Side-chain edits to a minibinder against methylated-DNA--protein-cysteine methyltransferase

The binder covers a surface of methylated-DNA--protein-cysteine methyltransferase where nonpolar patches lie beside exposed arginines. All structures and binding effects here are model predictions, and experiments might show otherwise.

Target: MHPIMIKSKSYPMPAALRAPYTAQHRITSPLGEILLARTADGLAGLWFEGQKDHPGGLSAPWQADDPLLLQTERELDAFWRGEPTEFSAPLDLHGTAFQRAVWQALLTIPTGHTTSYRSIAERVGTLSACRAVGAAVGRNPVSIIVPCHRVIGSSGGLTGYAGGLERKVALLRLEGVLAV

Starting binder (93 residues): SKEEKAEKALKKAEKILEKIENSKEQDEKLEQKFAMYVGEYIDLGGPGSKKLIKLVKKFFDTVEKKGWDKHEAFDILRDFVDDEELMKVLKQV

Structure prediction before any mutation:
């Protein structure tokens, strides 16, 4: 029996959802509920409620008092207040080498700035694979902190966001990209 | 032509698979190159080619035979092939 997962009508879980999570916690935010998750090496998940690829819940313990998840919550609280906050929680990004290259490129986009999918494709050396870049951007496992909301279409269109376009607009407004 | 570009992508994928078959360790960058050319072929010629299906089957057979990580190999293909198109290919493998 070759790929059992394929014949059983289920896909293998994305690499990010197969990470060795050690703790998870739900927090509230102005944009709805957020699920936070970590591994031994760092923050590995941040998902808005209803977001594409949201795990629902992981097999890791629910630990509201985990020091890294508390740190992340405090940094997010400052972010929502519009404070000039750099996220300092260590990240543990689980994905393919291609996905991680794309997510690392996202991390270079400063607050208040945007870039295009084409520019990201150039940086990762795959101009002919803009669609693949878009897919990797959409599979970002750590929303907000890995700033996939800062990637827009070449003509300025918002195009899409795993957390919904309403959240993308809100994040860009908070960061001063979009006027009120 | 579109058909000529598609055939070139398939030939490049074949050459990369030969390198993968001769590799001692699972090389994610080689698998990524293979997946890129598979994705290019599908974009140009569609997922129904018997040559492509055979090639993708051979890729997964190689990963399995060598005891490598099949989930990682699947994820790399998924980077460059839409889930819908990939499932069309995999149902025939």
């Amino acid at each position: 029996m070759h790929p059992i997962m394929i014949k059983s009508k289920s896909y293998p879980m994305p690499a990010a959802l197969r990470a060795p999570y050690t703790a998870q916690h739900r927090i509230t935010s102005p944009l709805g509920e957020i699920l936070l998750a970590r591994t031994a090496d760092g923050l590995a998940g941040l998902w808005f409620e209803g977001q594409k690829d949201h795990p629902g819940g992981l097999s890791a313990p629910w630990q509201a008092d985990d020091p890294l998840l508390l740190q992340t919550e405090r940094e997010l609280d400052a972010f929502w207040r519009g404070e000039p906050t750099e996220f300092s929680a260590p990240l543990d990004l689980h994905g393919t080498a291609f996905q991680r290259a794309v997510w690392q490129a996202l991390l270079t986009i400063p607050t208040g700035h945007t870039t295009s999918y084409r520019s990201i494709a150039e940086r990762v050396g795959t101009l002919s694979a803009c669609r693949a870049v878009g897919a990797a951007v959409g599979r970002n496992p750590v929303s907000i902190i890995v700033p996939c909301h800062r990637v827009i279409g070449s003509s300025g269109g918002l195009t899409g966001y795993a957390g919904g376009l309403e959240r993308k607009v809100a994040l860009l407004r908070l960061e001063g990209v979009l006027a009120v | 032509s579109k058909e000529e570009k598609a055939e070139k992508a398939l030939k490049k994928a074949e050459k990369i698979l030969e390198k993968i078959e001769n590799s001692k360790e699972q090389d994610e960058k080689l698998e990524q190159k293979f997946a890129m050319y598979v994705g290019e072929y599908i974009d140009l010629g569609g997922p129904g080619s018997k040559k492509l299906i055979k090639l993708v089957k051979k890729f997964f057979d190689t990963v399995e035979k060598k005891g490598w990580d099949k989930h990682e190999a699947f994820d790399i293909l998924r980077d460059f092939v839409d889930d819908e198109e990939l499932m069309k290919v995999l149902k025939q493998v």

Helix 4 of the binder makes most of the initial contacts, with target Pro12, Arg18, Thr96, Phe98, Ala129 and Ala132. Binder Asp75, Asp82 and Asp83 form salt bridges with target Arg18, Arg131 and Arg139, respectively. Each round edits the parent, meaning the best binder so far.

Round 1. Val81→Glu, in a loop, accompanies Leu90→Val in helix 5. Neither original residue touches the target steadily. The predicted effect on binding is strongly unfavorable, and no reliable pose emerges. The edits may disturb the binder's own packing, but their effects cannot be separated.

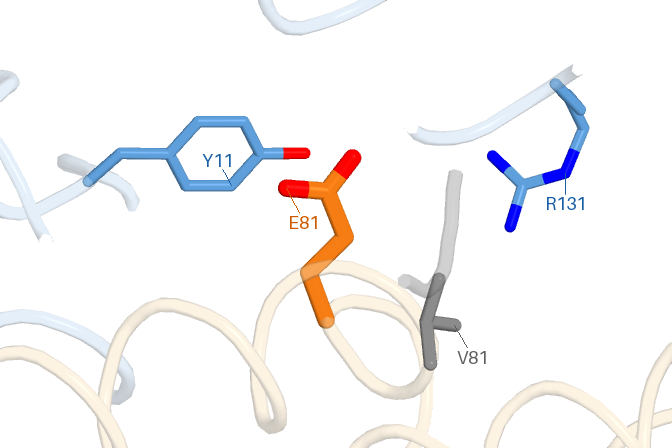
Val81→Glu near target Tyr11 and Arg131, overlaid on the parent's pose, with the old side chain gray, the new one orange and target residues blue. Dashes in these pictures mark polar contacts in a single prediction; the discussion ignores those that don't recur across predictions.

Round 2. Lys57→Asn changes a helix 3 residue without steady target contact. Phe80→Tyr changes a helix 4 ring that packs against target Phe98, Ala129 and Ala132. With both, the modelled interaction is far weaker than the parent's. The pose shifts, and Tyr80 retains only Ala132. Its hydroxyl may suit this nonpolar patch poorly, although Asn57 could also be responsible.

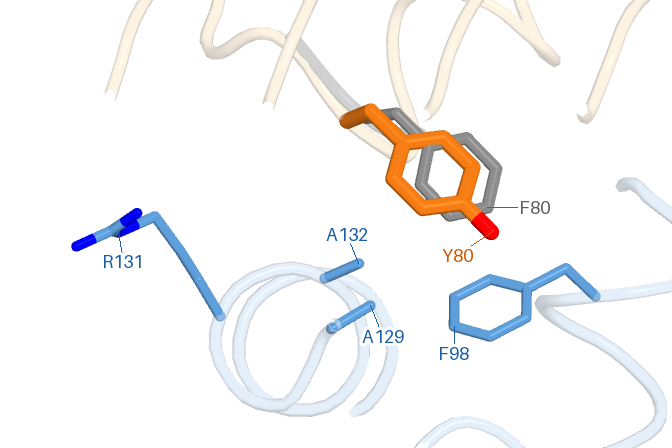
Phe80→Tyr with target Phe98, Ala129, Arg131 and Ala132.

Round 3. His71→Ala shortens a helix 4 side chain lying against target Pro12 and Arg18. With this edit, predicted binding stays about flat, and the parent is retained. Ala71 still reaches Pro12, which suggests that the ring and its Arg18 contact add little.

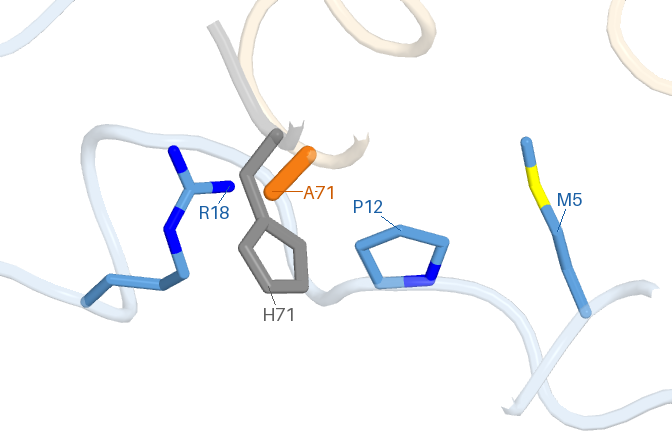
His71→Ala with target Met5, Pro12 and Arg18.

Round 4. Asn22→Lys alters a helix 1 position away from the interface, while Ile76→Val trims a helix 4 residue resting on target Thr96. This binder is expected to bind more avidly than the parent, and both edits are carried forward. Val76 keeps Thr96, Lys22 makes no steady contact, and binder Phe80 loses target Ala129. These contacts do not explain the gain.

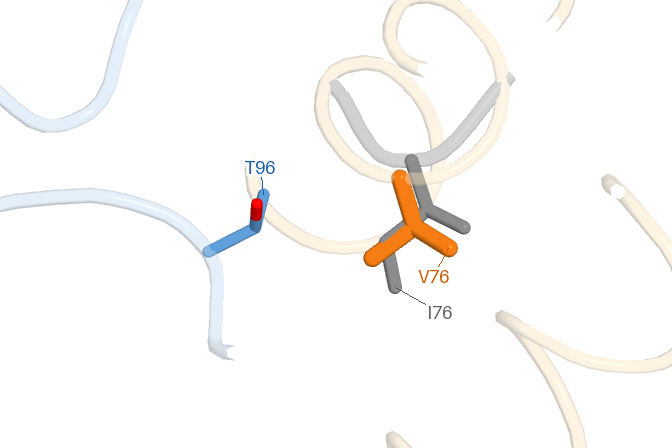
Ile76→Val with target Thr96.

Round 5. Lys70→Glu reverses a helix 4 charge that only grazes target Pro12. The variant is computed to bind much more weakly than the parent. Glu70 forms a salt bridge with target Arg131, but in a different pose, so the new pairing probably comes at the expense of the original fit.

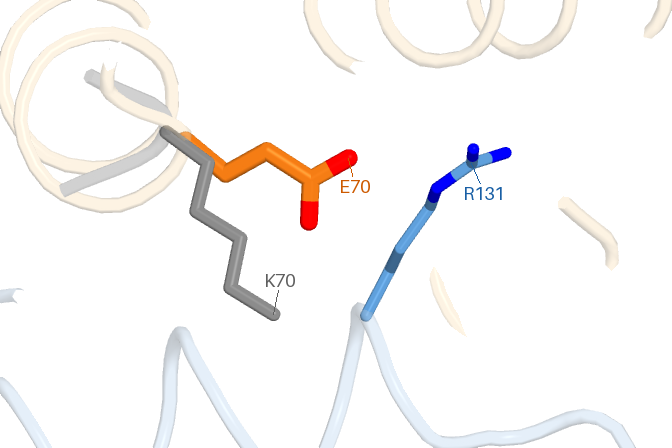
Lys70→Glu with target Arg131, the parent overlaid on the variant's pose.

Round 6. Lys70→Glu returns with Trp68→Tyr in a loop, Glu72→Gln in helix 4 and Glu84→Asn in helix 5. Lys70 and Glu72 lightly touch target Pro12 and Arg18, respectively; the other two lack steady contacts. Swapping in all four gives a stronger predicted binder, which becomes the parent. Glu70 now lies against target His2, Asn84 brushes target Tyr11, binder Asp83 also meets Tyr11, and Phe80 regains target Ala129. Removing two acids may help accommodate Glu70, but no single edit can be credited.

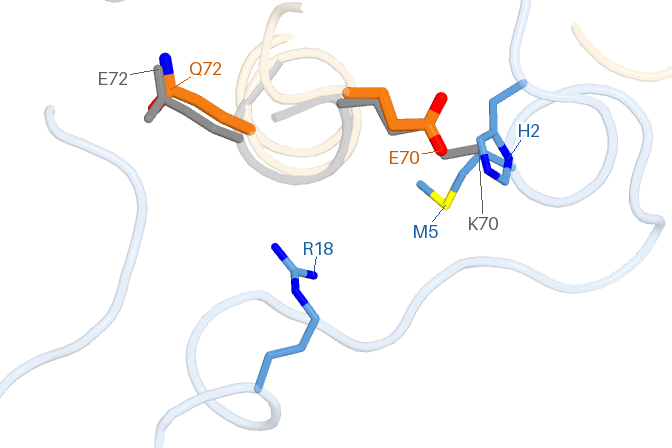
Lys70→Glu and Glu72→Gln with target His2, Met5 and Arg18.

Round 7. Lys50→Glu reverses a helix 3 charge with no steady target contact. The predicted effect is neutral, and the parent stands. Glu50 also stays clear of the target, which probably explains why either charge is tolerated.

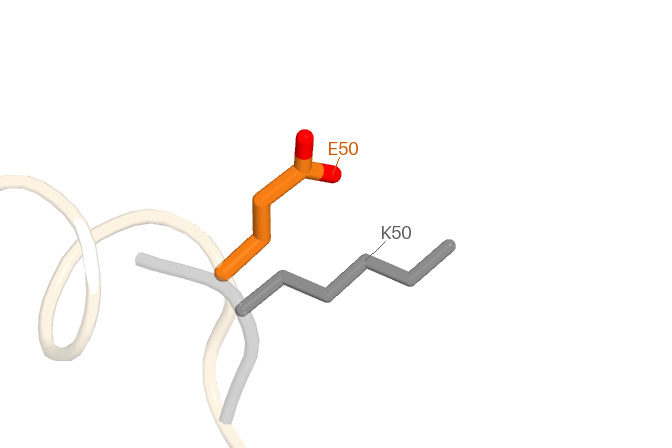
Lys50→Glu, with no target residue close enough to draw.

Round 8. Ser23→Ala removes a hydroxyl from a loop residue outside the interface. The resulting interaction is predicted to be far weaker than the parent's. Ala23 makes no steady contact either, yet the pose shifts and binder Asp83 leaves target Tyr11. The serine may stabilize the turn between helices 1 and 2, though the contacts cannot show this.

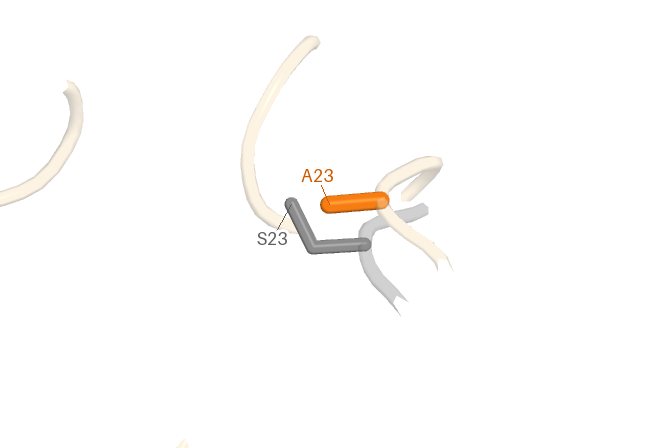
Ser23→Ala, with no target residue close enough to draw.

Round 9. Phe60→Met replaces a helix 3 ring without steady target contact, and Val76→Tyr enlarges the residue on target Thr96. If both are applied, modelled binding goes down. Tyr76 keeps Thr96 and adds a hydrogen bond to the backbone of target Ala97, while Met60 remains uninvolved. Either the bulk at 76 or the lost ring at 60 may outweigh that bond.

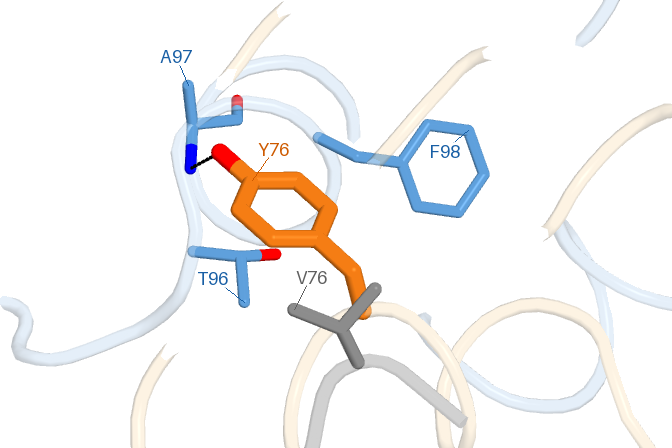
Val76→Tyr with target Thr96, Ala97 and Phe98.

Round 10. Leu86→Tyr changes a helix 5 residue in marginal contact with target Tyr11. This binder is expected to bind far less avidly than the parent. No dependable pose is found, possibly because the larger, more polar ring does not fit the leucine's space.

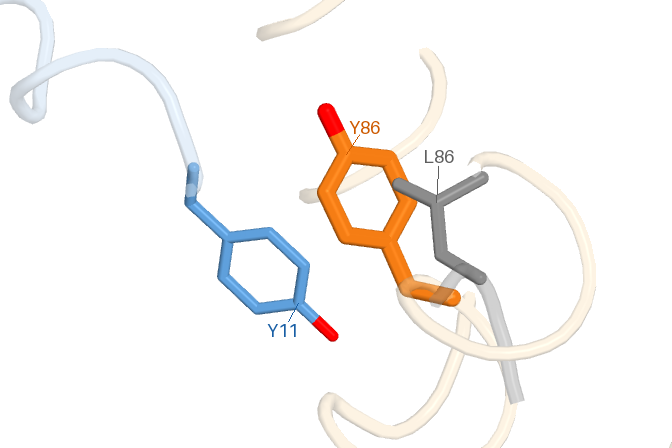
Leu86→Tyr with target Tyr11, overlaid on the parent's pose.

Round 11. Lys57→Asp, Phe60→Ile and Asp61→Tyr alter helix 3 residues without steady contacts, and Phe74→Asn replaces a helix 4 ring lying on target Pro12. The variant is computed to bind much more weakly. In a shifted pose, Asn74 only skims target Ile4 and Met5, while binder Glu28 and Val76 lose target Ala97 and Thr96. Losing the ring at 74 is one plausible cause among the four edits.

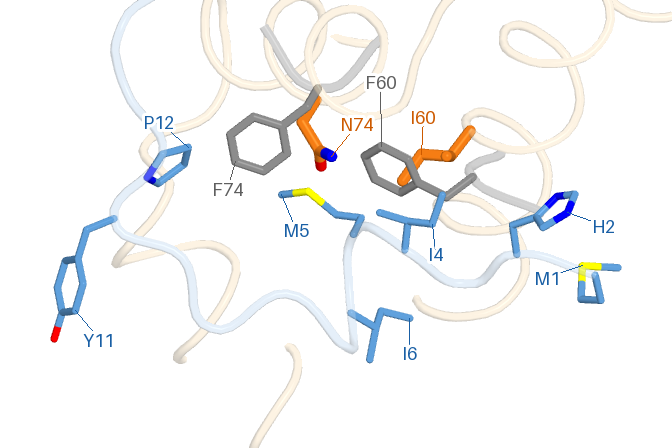
Phe74→Asn and Phe60→Ile with target residues including Ile4, Met5, Tyr11 and Pro12.

Round 12. Val93→Ile lengthens the binder's C-terminal residue, which packs against target Ile6. The swap yields a stronger predicted binder and is carried forward. Ile93 itself only brushes target His2 and Ile6, and Asp83 loses target Tyr11. However, binder Phe60 gains target Pro3 and Met5, and Phe74 also gains Met5. The benefit probably comes from the target's N-terminal segment settling against these rings.

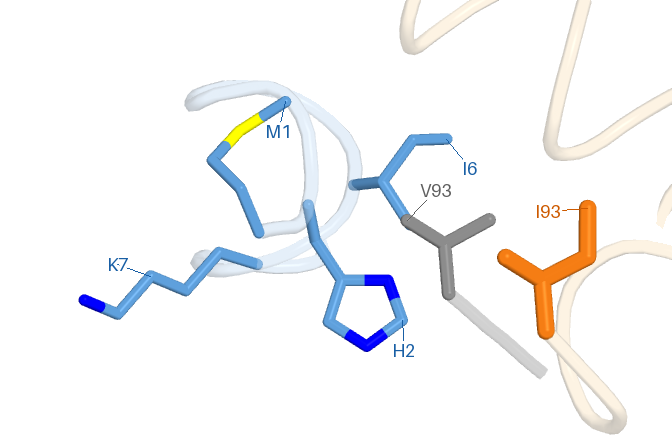
Val93→Ile with target Met1, His2, Ile6 and Lys7.

Round 13. Phe74→Glu replaces the ring now contacting target Met5, Tyr11 and Pro12. The predicted effect is unfavorable. Glu74 scarcely reaches Pro12, and binder Phe60 and His71 lose target Met5 and Pro12, respectively. A carboxylate probably cannot stand in for a ring in this nonpolar cluster, consistent with the asparagine in round 11.

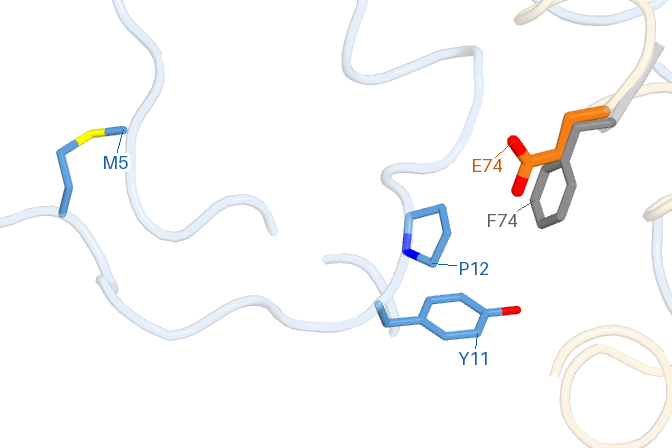
Phe74→Glu with target Met5, Tyr11 and Pro12.

Round 14. Lys57→Asn is made alone, at a position now grazing target Met1 and His2. The modelled interaction is far weaker than the parent's. Asn57 hydrogen bonds to target Arg131 in a different pose. The lysine's slight contacts do not explain so large a loss, but this edit may account for much of round 2's result.

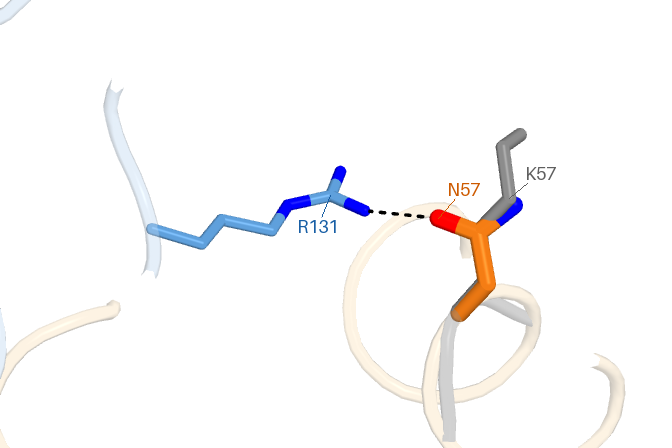
Lys57→Asn with target Arg131, the parent overlaid on the variant's pose.

Round 15. In helix 5, Asp83→Met replaces the salt-bridge partner of target Arg139, and Leu90→Phe enlarges a residue lying against target Tyr11. With both applied, predicted binding goes down. The pose shifts, Met83 only brushes Tyr11, and Phe90 has no steady contact. Either the lost charge pair or the lost packing could be responsible.

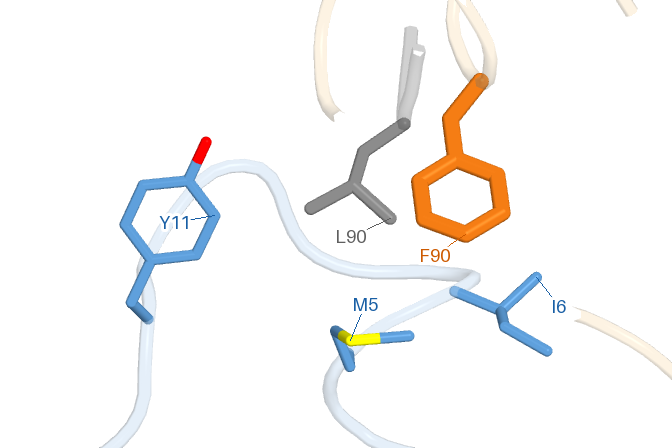
Leu90→Phe with target Met5, Ile6 and Tyr11.

Round 16. Lys57→His, Asp61→Met and Ile93→Leu change residues that lightly touch the target's N-terminal segment, while Phe80→Met replaces the ring on target Phe98, Ala129 and Ala132. This binder is expected to bind less avidly than the parent. Met61 and Leu93 pack against target Pro3 and Ile6, but Met80 loses both alanines and Val76 loses target Thr96. Methionine may cover the patch less well than phenylalanine, though the other edits obscure its role.

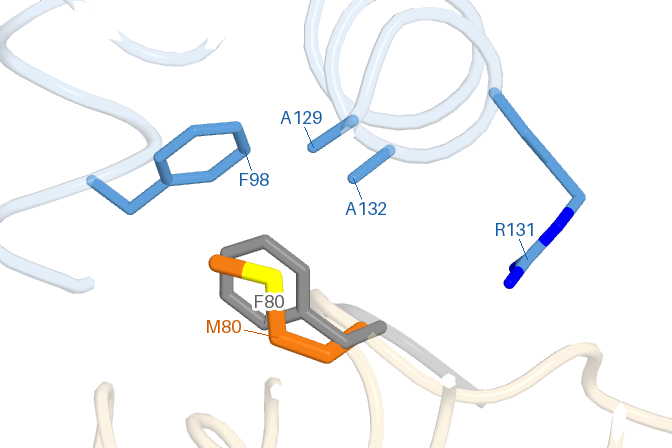
Phe80→Met with target Phe98, Ala129, Arg131 and Ala132.

Round 17. His71→Tyr and Phe80→Tyr change helix 4 residues resting on target Pro12 and the Phe98 patch, respectively. The variant is computed to bind much more weakly. The pose shifts, neither tyrosine holds a steady contact, and binder Phe60 loses target Pro3 and Met5. Added bulk at 71 or the hydroxyl at 80 may obstruct the fit.

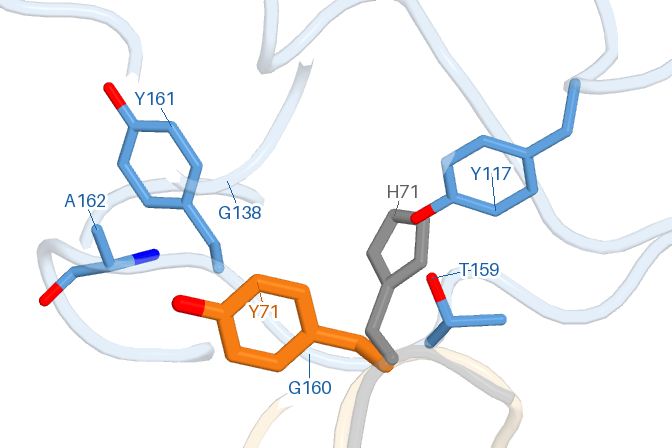
His71→Tyr with target residues including Tyr117, Thr159 and Tyr161, the parent overlaid on the variant's pose.

The best design is that of round 12, which has a confidently modelled interface and is predicted to bind far better than the start. It carries Asn22→Lys, Trp68→Tyr, Lys70→Glu, Glu72→Gln, Ile76→Val, Glu84→Asn and Val93→Ile.

Final binder: SKEEKAEKALKKAEKILEKIEKSKEQDEKLEQKFAMYVGEYIDLGGPGSKKLIKLVKKFFDTVEKKGYDEHQAFDVLRDFVDDNELMKVLKQI

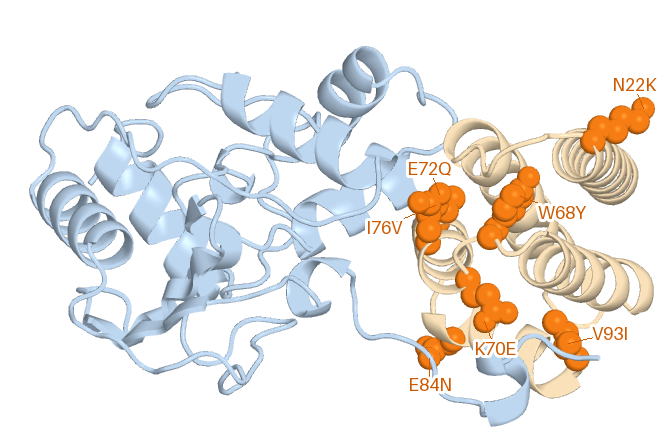
The final complex, with the target pale blue, the binder pale orange and side chains that differ from the start as orange spheres.

The predictions favor nonpolar side chains on two target patches. Binder Phe60, Phe74, Met87 and Leu90 cover the one formed by Pro3, Met5, Ile6, Tyr11 and Pro12, apparently helped by isoleucine at binder position 93. Binder Phe80 covers Phe98, Ala129 and Ala132, with compact Val76 on neighboring Thr96. The evidence for a ring is clearest at 74, since 60 and 80 change only alongside other edits.

Polar contacts complete the favored interface. Binder Asp75 and Asp83 pair with target Arg18 and Arg139, and Asp79 hydrogen bonds to target Thr96. Binder Glu28, Glu70 and Arg78 bond to the target backbone at Ala97, Met5 and Pro12/Met13, respectively, although Glu70 is favored only with its round 6 companions.

Binder positions 50 and 71 tolerate glutamate and alanine, respectively. The predictions argue against an acid at 74, tyrosine at 86 and, less certainly, tyrosine at 80. They also favor keeping Ser23 and Lys57 despite their scant target contact, and avoiding edits that gain a polar bond at the cost of the established pose.